The target was kappaPI-actitoxin-Avd3c-like, a Drosophila protein, of which the sequence used may be one domain. Its site spanned a leucine-rich N-terminal helix, a short arginine-bearing helix and loops with aromatic and aliphatic side chains. All structures and binding outcomes here were predicted by a model, and none was measured experimentally.

Target sequence: MKLILILACLALYLAHTQAQVRYCRGAAAFDFTQCFGFRDSGITSPVCRSRSNNNMWWFDTRDRTCKQFAYLGCLGNFNRFCTRGDCEIRCRR

Starting binder, a 75-residue minibinder with three helices: SEEELMFFAMVLQVAIQLKEAKRELARLRAEGGGHEKEKREDEELIRKAEEKLESYRKQDPEMVEAVVAAVEAAD

Co-folded model of the target and the binder:
Amino acid sequence: MKLILILACLALYLAHTQAQVRYCRGAAAFDFTQCFGFRDSGITSPVCRSRSNNNMWWFDTRDRTCKQFAYLGCLGNFNRFCTRGDCEIRCRR
Amino acid sequence: SEEELMFFAMVLQVAIQLKEAKRELARLRAEGGGHEKEKREDEELIRKAEEKLESYRKQDPEMVEAVVAAVEAAD
Repeated sequence: MKLILILACLALYLAHTQAQVRYCRGAAAFDFTQCFGFRDSGITSPVCRSRSNNNMWWFDTRDRTCKQFAYLGCLGNFNRFCTRGDCEIRCRR
Repeated sequence: SEEELMFFAMVLQVAIQLKEAKRELARLRAEGGGHEKEKREDEELIRKAEEKLESYRKQDPEMVEAVVAAVEAAD
């Protein structure tokens, strides 16, 4: 089961690299998001720039608000959202 | 569990981005001189991605090896 799940997710992830960016540039893989962890802009390089997005949002647990940040396109954490509304719907409940 | 799936997604993302960075760096080196900033950026991305994969291996070596192998086998 673990290997089959890995292969299925790998196929979906590779299809993502051939198709248009899923929901927005820089969106987390498989729509995974988290409402914890400090803002992480990741890292830039030539391969990352097509996924960079200067208008992404993160949930700050210190004051429980969604704040804008620039994602650089590679690495980072799952505390990033395409819109303020999505961040608020998922994290401010 | 969702925790296992999120861990898998993190490992997969890093492995794919590592492969992409290695391919881009090889392409830039084959073009010869120039693009030194981009080469350094790819080298730093590779270094950081490998550090992250190594930390993930400590948590679940079998799964990380499987993901890396699958990503390397994909074209």

Each design edited the working design, meaning the best so far, and was compared with it. Edited residues belong to the binder, and the residues they touched belong to the target.

The first design changed Met10 to Leu and Glu41 to Gln. Met10, in helix 1, lay against target Phe78, while Glu41, in helix 2, touched Ser45 and formed a salt bridge with Arg49. Predicted binding was about the same, and neither edit was kept. Leu10 still met Phe78, and the uncharged Gln41 retained Ser45 without the salt bridge. Binder Gln13 gained a hydrogen bond to target Arg80.

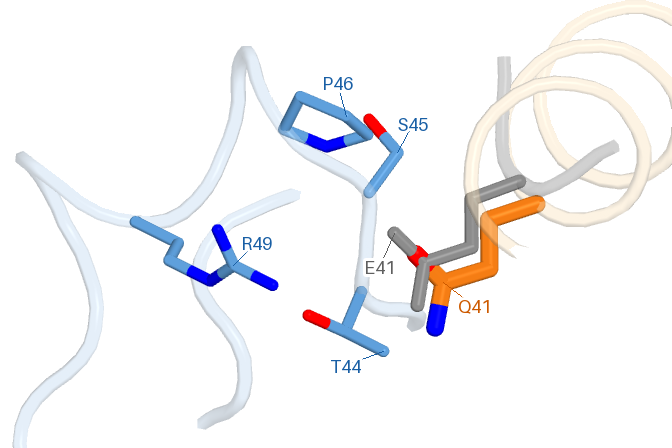
Glu41 to Gln near target Ser45, Pro46 and Arg49, with the old side chain gray, the new one orange and target residues blue. These views use one predicted model apiece and draw its polar contacts as dashes; a bond that most other predictions lack is treated as absent in the text.

Next came Gln17 to Asp and Glu44 to Trp. Gln17, in helix 1, touched target Cys74 and hydrogen-bonded to the Leu75 backbone; Glu44, in helix 2, rested on Ile43. The model saw little difference, and both edits were dropped. Asp17 kept the old contacts, adding a salt bridge to Arg51 and packing with Leu75. Trp44, despite its size, found only Ile43.

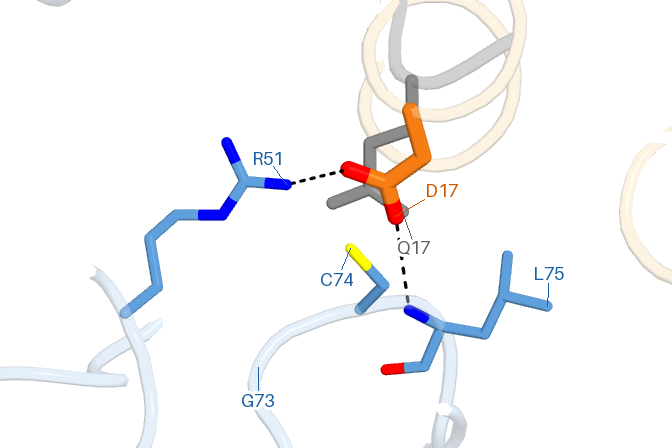
Gln17 to Asp beside target Arg51, Cys74 and Leu75.

Ala66 to Ile altered a helix 3 residue that grazed target Leu3 and Ile6. The edit was expected neither to help nor to hurt and was not retained. Ile66 merely brushed Ile6, so its bulk apparently found little to bury.

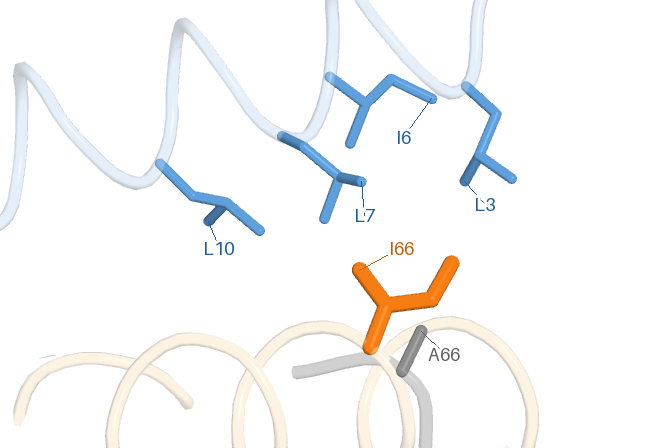
Ala66 to Ile near target Leu3, Ile6 and Leu10.

Gln13 to Glu added a charge to helix 1, where the glutamine had only faint contact with target Tyr13, Ala29, Leu75, Phe78 and Arg80. This design was more likely to bind, by the model, and became the working design. Glu13 formed a salt bridge with Arg80, hydrogen-bonded to the Ala29 backbone and lay against Phe78. Binder Lys52 also gained a hydrogen bond to the target's Gly76 backbone. The charge probably anchored a loosely held side chain with little change in shape.

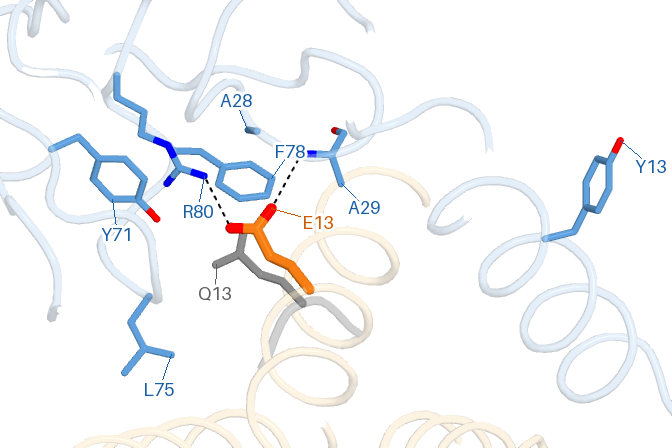
Gln13 to Glu among target Tyr13, Ala29, Phe78 and Arg80.

His35 to Gly fell in a binder loop, at a residue with no lasting hold on the target. Predicted binding hardly moved, and His35 stayed. Gly35 was equally detached. Elsewhere, binder Glu13 gained a salt bridge to target Arg51, while binder Leu45 left target Ile43 and the Lys52 hydrogen bond disappeared.

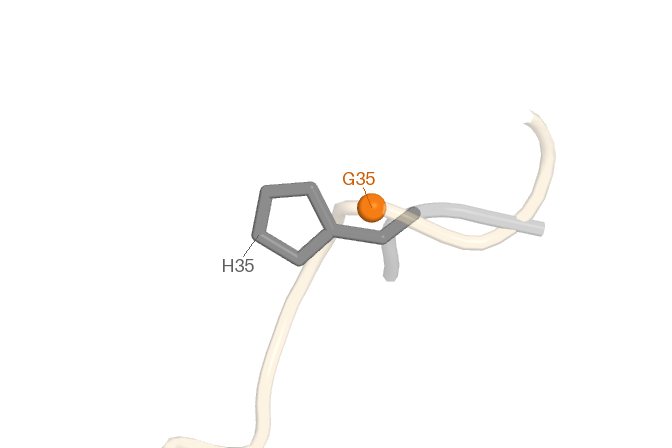
His35 to Gly, with no target residue close enough to be drawn.

The following design combined Glu24 to Pro with Glu44 to Arg. Glu24, in helix 1, touched target Val47, and Glu44 touched Ile43. The pair was expected to hurt and was discarded. Pro24 lost its contact, although Arg44 kept Ile43. Binder Asp42, Leu45 and Lys52 also lost their links to target Ser45, Ile43 and Gly76, respectively. Proline may have distorted the helix, or arginine may have suited this arginine-bearing region poorly; the effects were not separated.

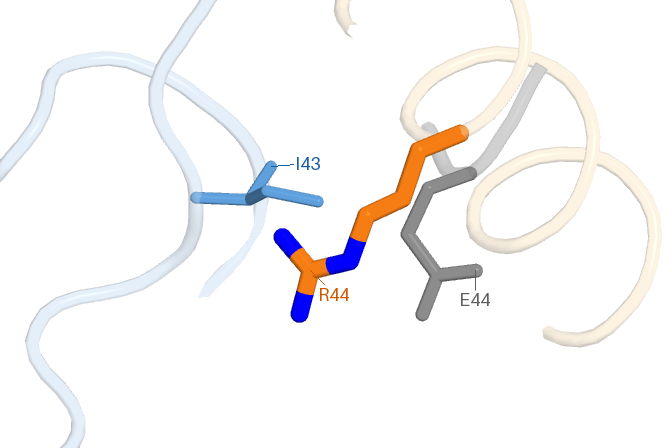
Glu44 to Arg next to target Ile43.

Glu38 to Leu replaced a helix 2 residue resting on target Pro46. The prospects of binding were similar, by the model, so the edit was set aside. Leu38 made the same contact, suggesting that the charge mattered little there.

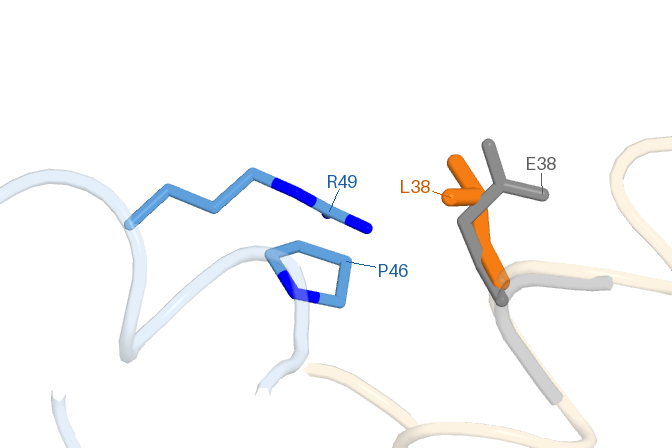
Glu38 to Leu near target Pro46 and Arg49.

Ala9 to Phe enlarged a helix 1 residue that sat against target Phe30, Phe32 and Phe78. No real change in binding was predicted, and alanine remained. Phe9 kept Phe30 and Phe32 but exchanged Phe78 for Leu14. Binder Glu13 switched from target Arg80 to Arg22, and the Lys52 hydrogen bond was lost. The ring seemed to rearrange the interface without improving it.

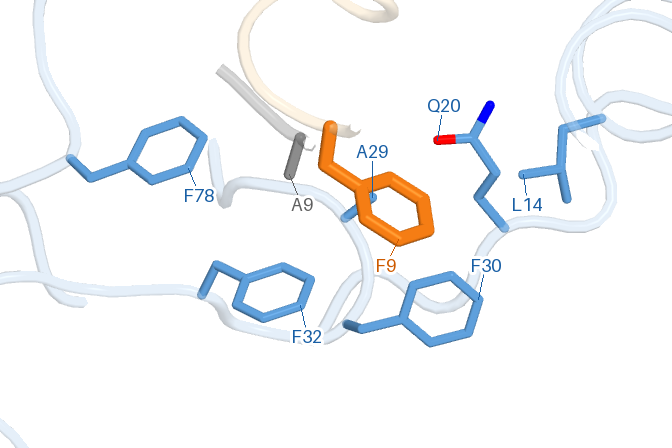
Ala9 to Phe among target Leu14, Phe30, Phe32 and Phe78.

Met10 to Tyr was then paired with Glu20 to Tyr. Met10 touched target Phe78, and Glu20, also in helix 1, touched Val47 and formed a salt bridge with Arg51. The model rated this design less likely to bind, and it was abandoned. Tyr10 kept Phe78 and hydrogen-bonded to Gln34, whereas Tyr20 kept Val47 but lost the salt bridge. Binder Lys52 again lost its hydrogen bond. The missing charge pair was a plausible cause, though neither tyrosine was tested alone.

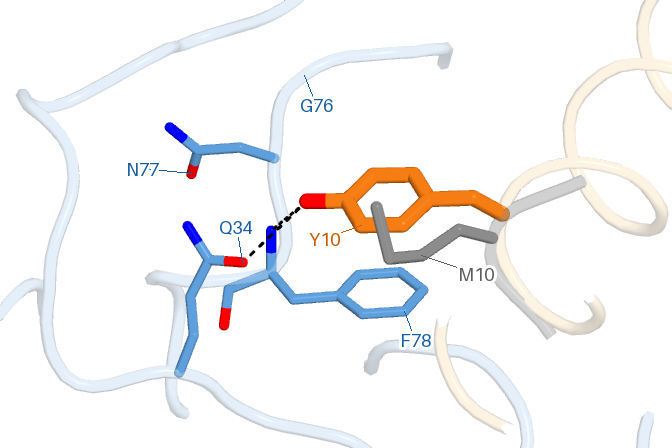
Met10 to Tyr near target Gln34 and Phe78.

Gln17 to Glu revisited the residue touching target Cys74 and the Leu75 backbone. It left predicted binding essentially unchanged and was not adopted. Glu17 reproduced both interactions and formed no salt bridge, so the charge apparently added little.

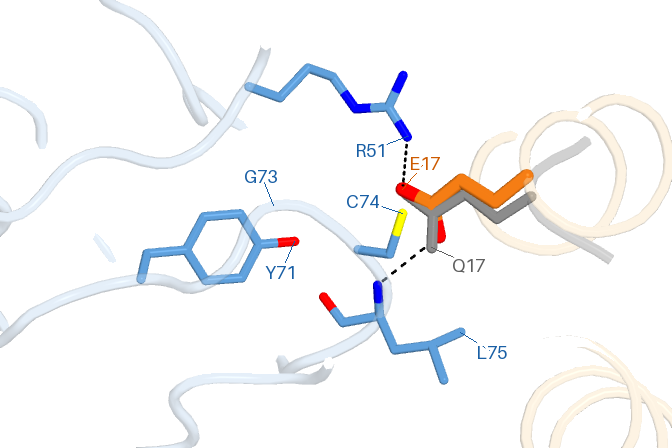
Gln17 to Glu beside target Arg51, Cys74 and Leu75.

Asp42 to Glu lengthened a helix 2 side chain that hydrogen-bonded to target Ser45. The edit was expected to help and joined Glu13 in the working design. Glu42 preserved that bond, added another to the Val47 backbone and lay along Pro46 and Val47. Binder Glu41 also reached target Pro46, though binder Leu45 left target Ile43. The extra methylene probably carried the carboxylate far enough to engage the start of the target's short helix, where backbone amides suit an acidic partner.

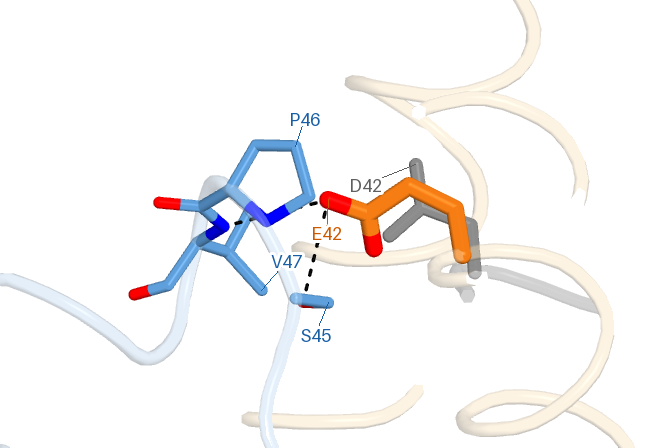
Asp42 to Glu beside target Ser45, Pro46 and Val47.

Gln17 to Ile put a nonpolar side chain in place of the one that touched target Cys74 and bonded to the Leu75 backbone. The design was about as likely to bind, by the model, and was not carried forward. Ile17 lost the hydrogen bond and leaned on Arg51 and Cys74. Binder Val14 left target Leu75, while binder Glu24, Leu45 and Val67 gained target Pro46, Cys48 and Cys9, respectively. New packing may have offset the losses.

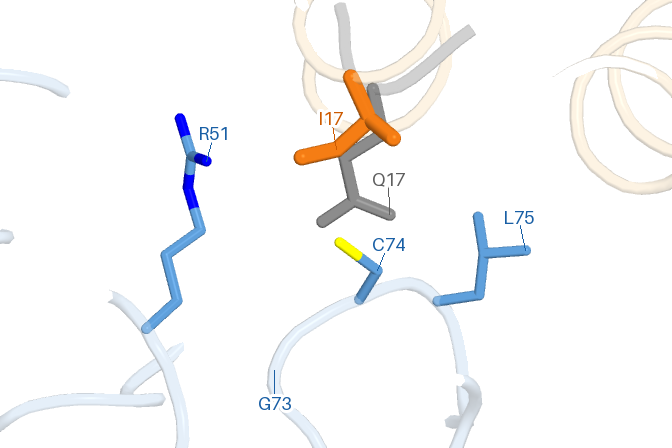
Gln17 to Ile near target Arg51, Cys74 and Leu75.

Leu45 to Phe changed a helix 2 residue seated on target Cys74 and Leu75. This substitution was expected to hurt, and leucine stayed. Phe45 kept both partners and added Ile43, Ser45 and Cys48, but binder Glu41, Glu44 and Lys52 lost target Pro46, Ile43 and Leu75, respectively. The larger ring likely gained its contacts by displacing its neighbors.

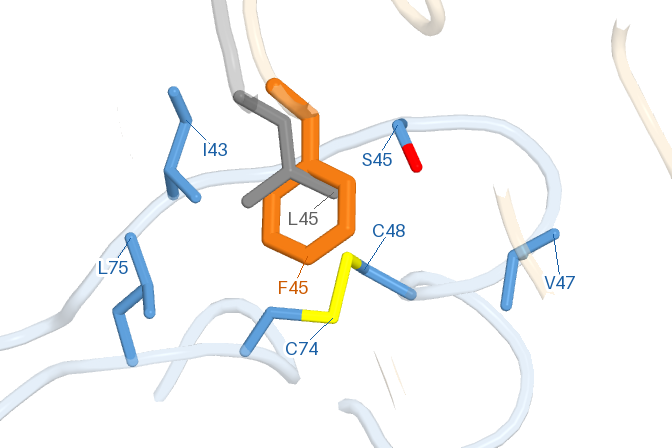
Leu45 to Phe among target Ile43, Ser45, Cys48, Cys74 and Leu75.

Met10 to Asp placed a short acid at the position touching target Phe78. The prediction stayed level, and the edit was dropped. Asp10 still met Phe78, but binder Ala9 and Glu13 no longer did, and binder Leu12 left target Phe30. Glu13 gained a salt bridge to target Arg22 and packing with Ala29. Position 10 apparently did not need to be hydrophobic.

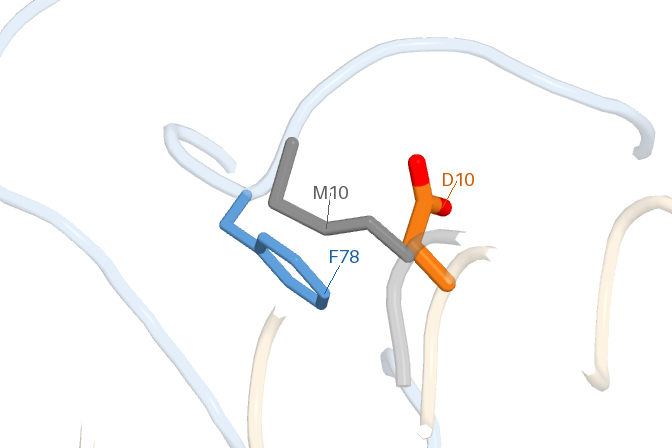
Met10 to Asp next to target Phe78.

Glu41 to Ile replaced a residue that now touched target Ser45 and Pro46 and paired with Arg49. By the model, binding became less likely, so Glu41 was retained. Ile41 held only Ser45, and binder Glu44 lost target Ile43. The broken salt bridge was probably not the whole reason, since the earlier Gln41 design had lost it without a predicted cost. A short, branched, nonpolar side chain may have fitted this polar spot poorly.

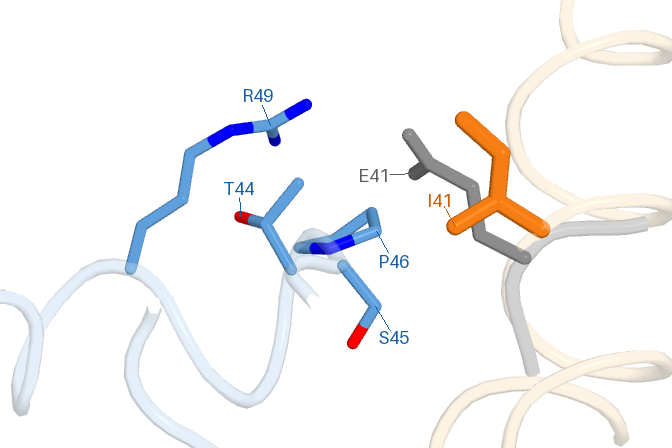
Glu41 to Ile near target Ser45, Pro46 and Arg49.

Gln17 to Ile returned alongside Glu65 to Asn. Gln17 engaged target Cys74 and the Leu75 backbone, while Glu65, in helix 3, had no regular partner. Together the edits were expected to make little difference, and neither was kept. Ile17 again met Arg51 and Cys74, and Asn65 stayed clear of the target. Binder Leu45 and Ala70 gained target Cys48 and Leu10, while binder Ala9 lost target Phe30.

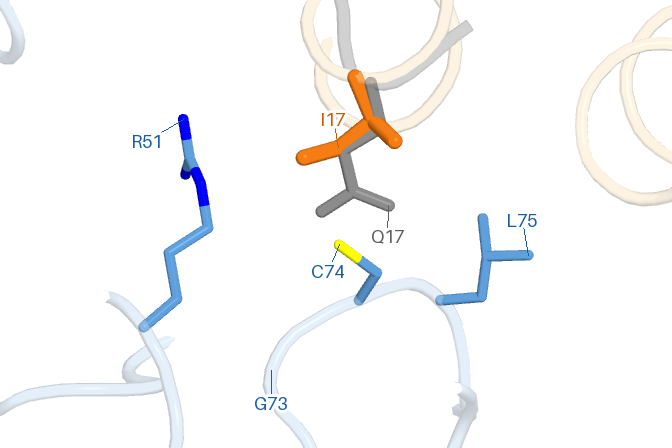
Gln17 to Ile, from the design with Asn65, beside target Arg51, Cys74 and Leu75.

Another design joined Leu5 to Ile with Val71 to Pro. Leu5, in helix 1, lay against target Phe32, and Val71, in helix 3, made no consistent contact. The combination was less likely to bind, by the model, and was rejected. Ile5 still touched Phe32 and Pro71 remained unengaged, so the contacts offered no explanation. Proline may have disrupted helix 3, but it was not tested alone.

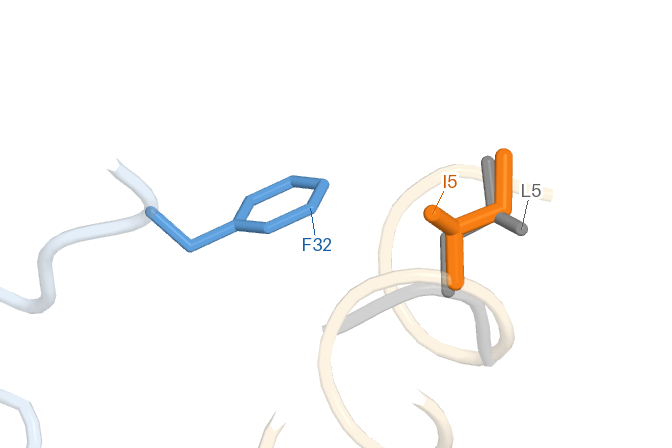
Leu5 to Ile next to target Phe32.

Glu4 to Ala was combined with Met10 to Gln, both in helix 1. Glu4 had no stable partner on the target, and Met10 touched Phe78. The pair was expected to help, and both edits entered the working design. Ala4 remained out of contact and Gln10 kept Phe78. The gains lay elsewhere: binder Glu42 settled against target Ser45, and binder Ala70 and Ala74 met target Leu10 and Tyr13. The binder may have seated itself better, but the local contacts did not show why, and neither edit could be credited alone.

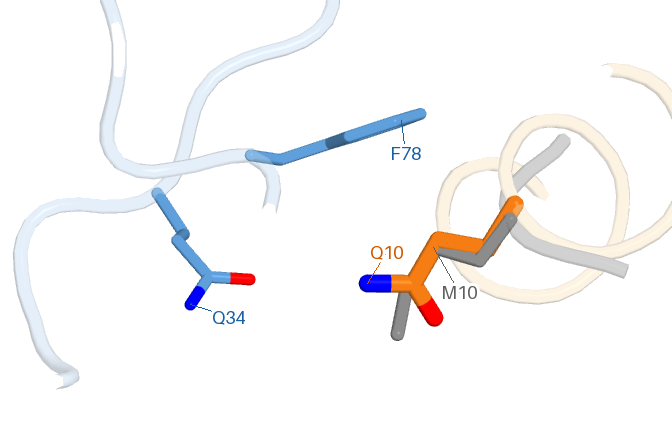
Met10 to Gln near target Gln34 and Phe78.

That design was the best overall, carrying Glu4 to Ala, Met10 to Gln, Gln13 to Glu and Asp42 to Glu. By the model, it was far more likely to bind than the starting binder, and its interface was predicted with confidence.

Final binder: SEEALMFFAQVLEVAIQLKEAKRELARLRAEGGGHEKEKREEEELIRKAEEKLESYRKQDPEMVEAVVAAVEAAD

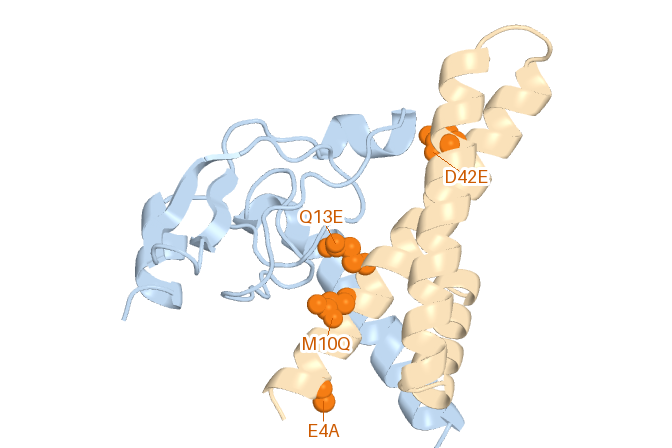
The whole final complex, with the target pale blue, the binder pale orange and side chains that differ from the start as orange spheres.

The predictions favored a hydrophobic binder face supported by well-placed acids. Binder Leu5, Met6, Phe8, Ala9 and Leu12 covered the target's aromatic patch of Phe30, Phe32 and Phe78. Binder Val14 and Leu45 met target Leu75, while binder Ile16, Ala66, Ala70, Val71 and Ala74 lined the target's N-terminal helix. The clearest preferences were for glutamate at binder position 13, reaching target Arg80 and the Ala29 backbone, and at position 42, reaching target Ser45 and the Val47 backbone. Binder Glu20 and Glu41, paired with target Arg51 and Arg49, also appeared worth keeping. Position 10 accepted polar or nonpolar side chains, with Gln10 favored in combination with Ala4, and position 17 tolerated amide, acidic and aliphatic ones.

The predictions disfavored phenylalanine at binder position 45 and isoleucine at 41. They also disfavored the paired tyrosines at 10 and 20 and both designs with proline in a helix, although individual causes there remained uncertain. Extra hydrophobic bulk at positions 9, 38 and 66 brought no predicted benefit, whereas small adjustments of charge or reach toward the target's polar groups did at positions 13 and 42.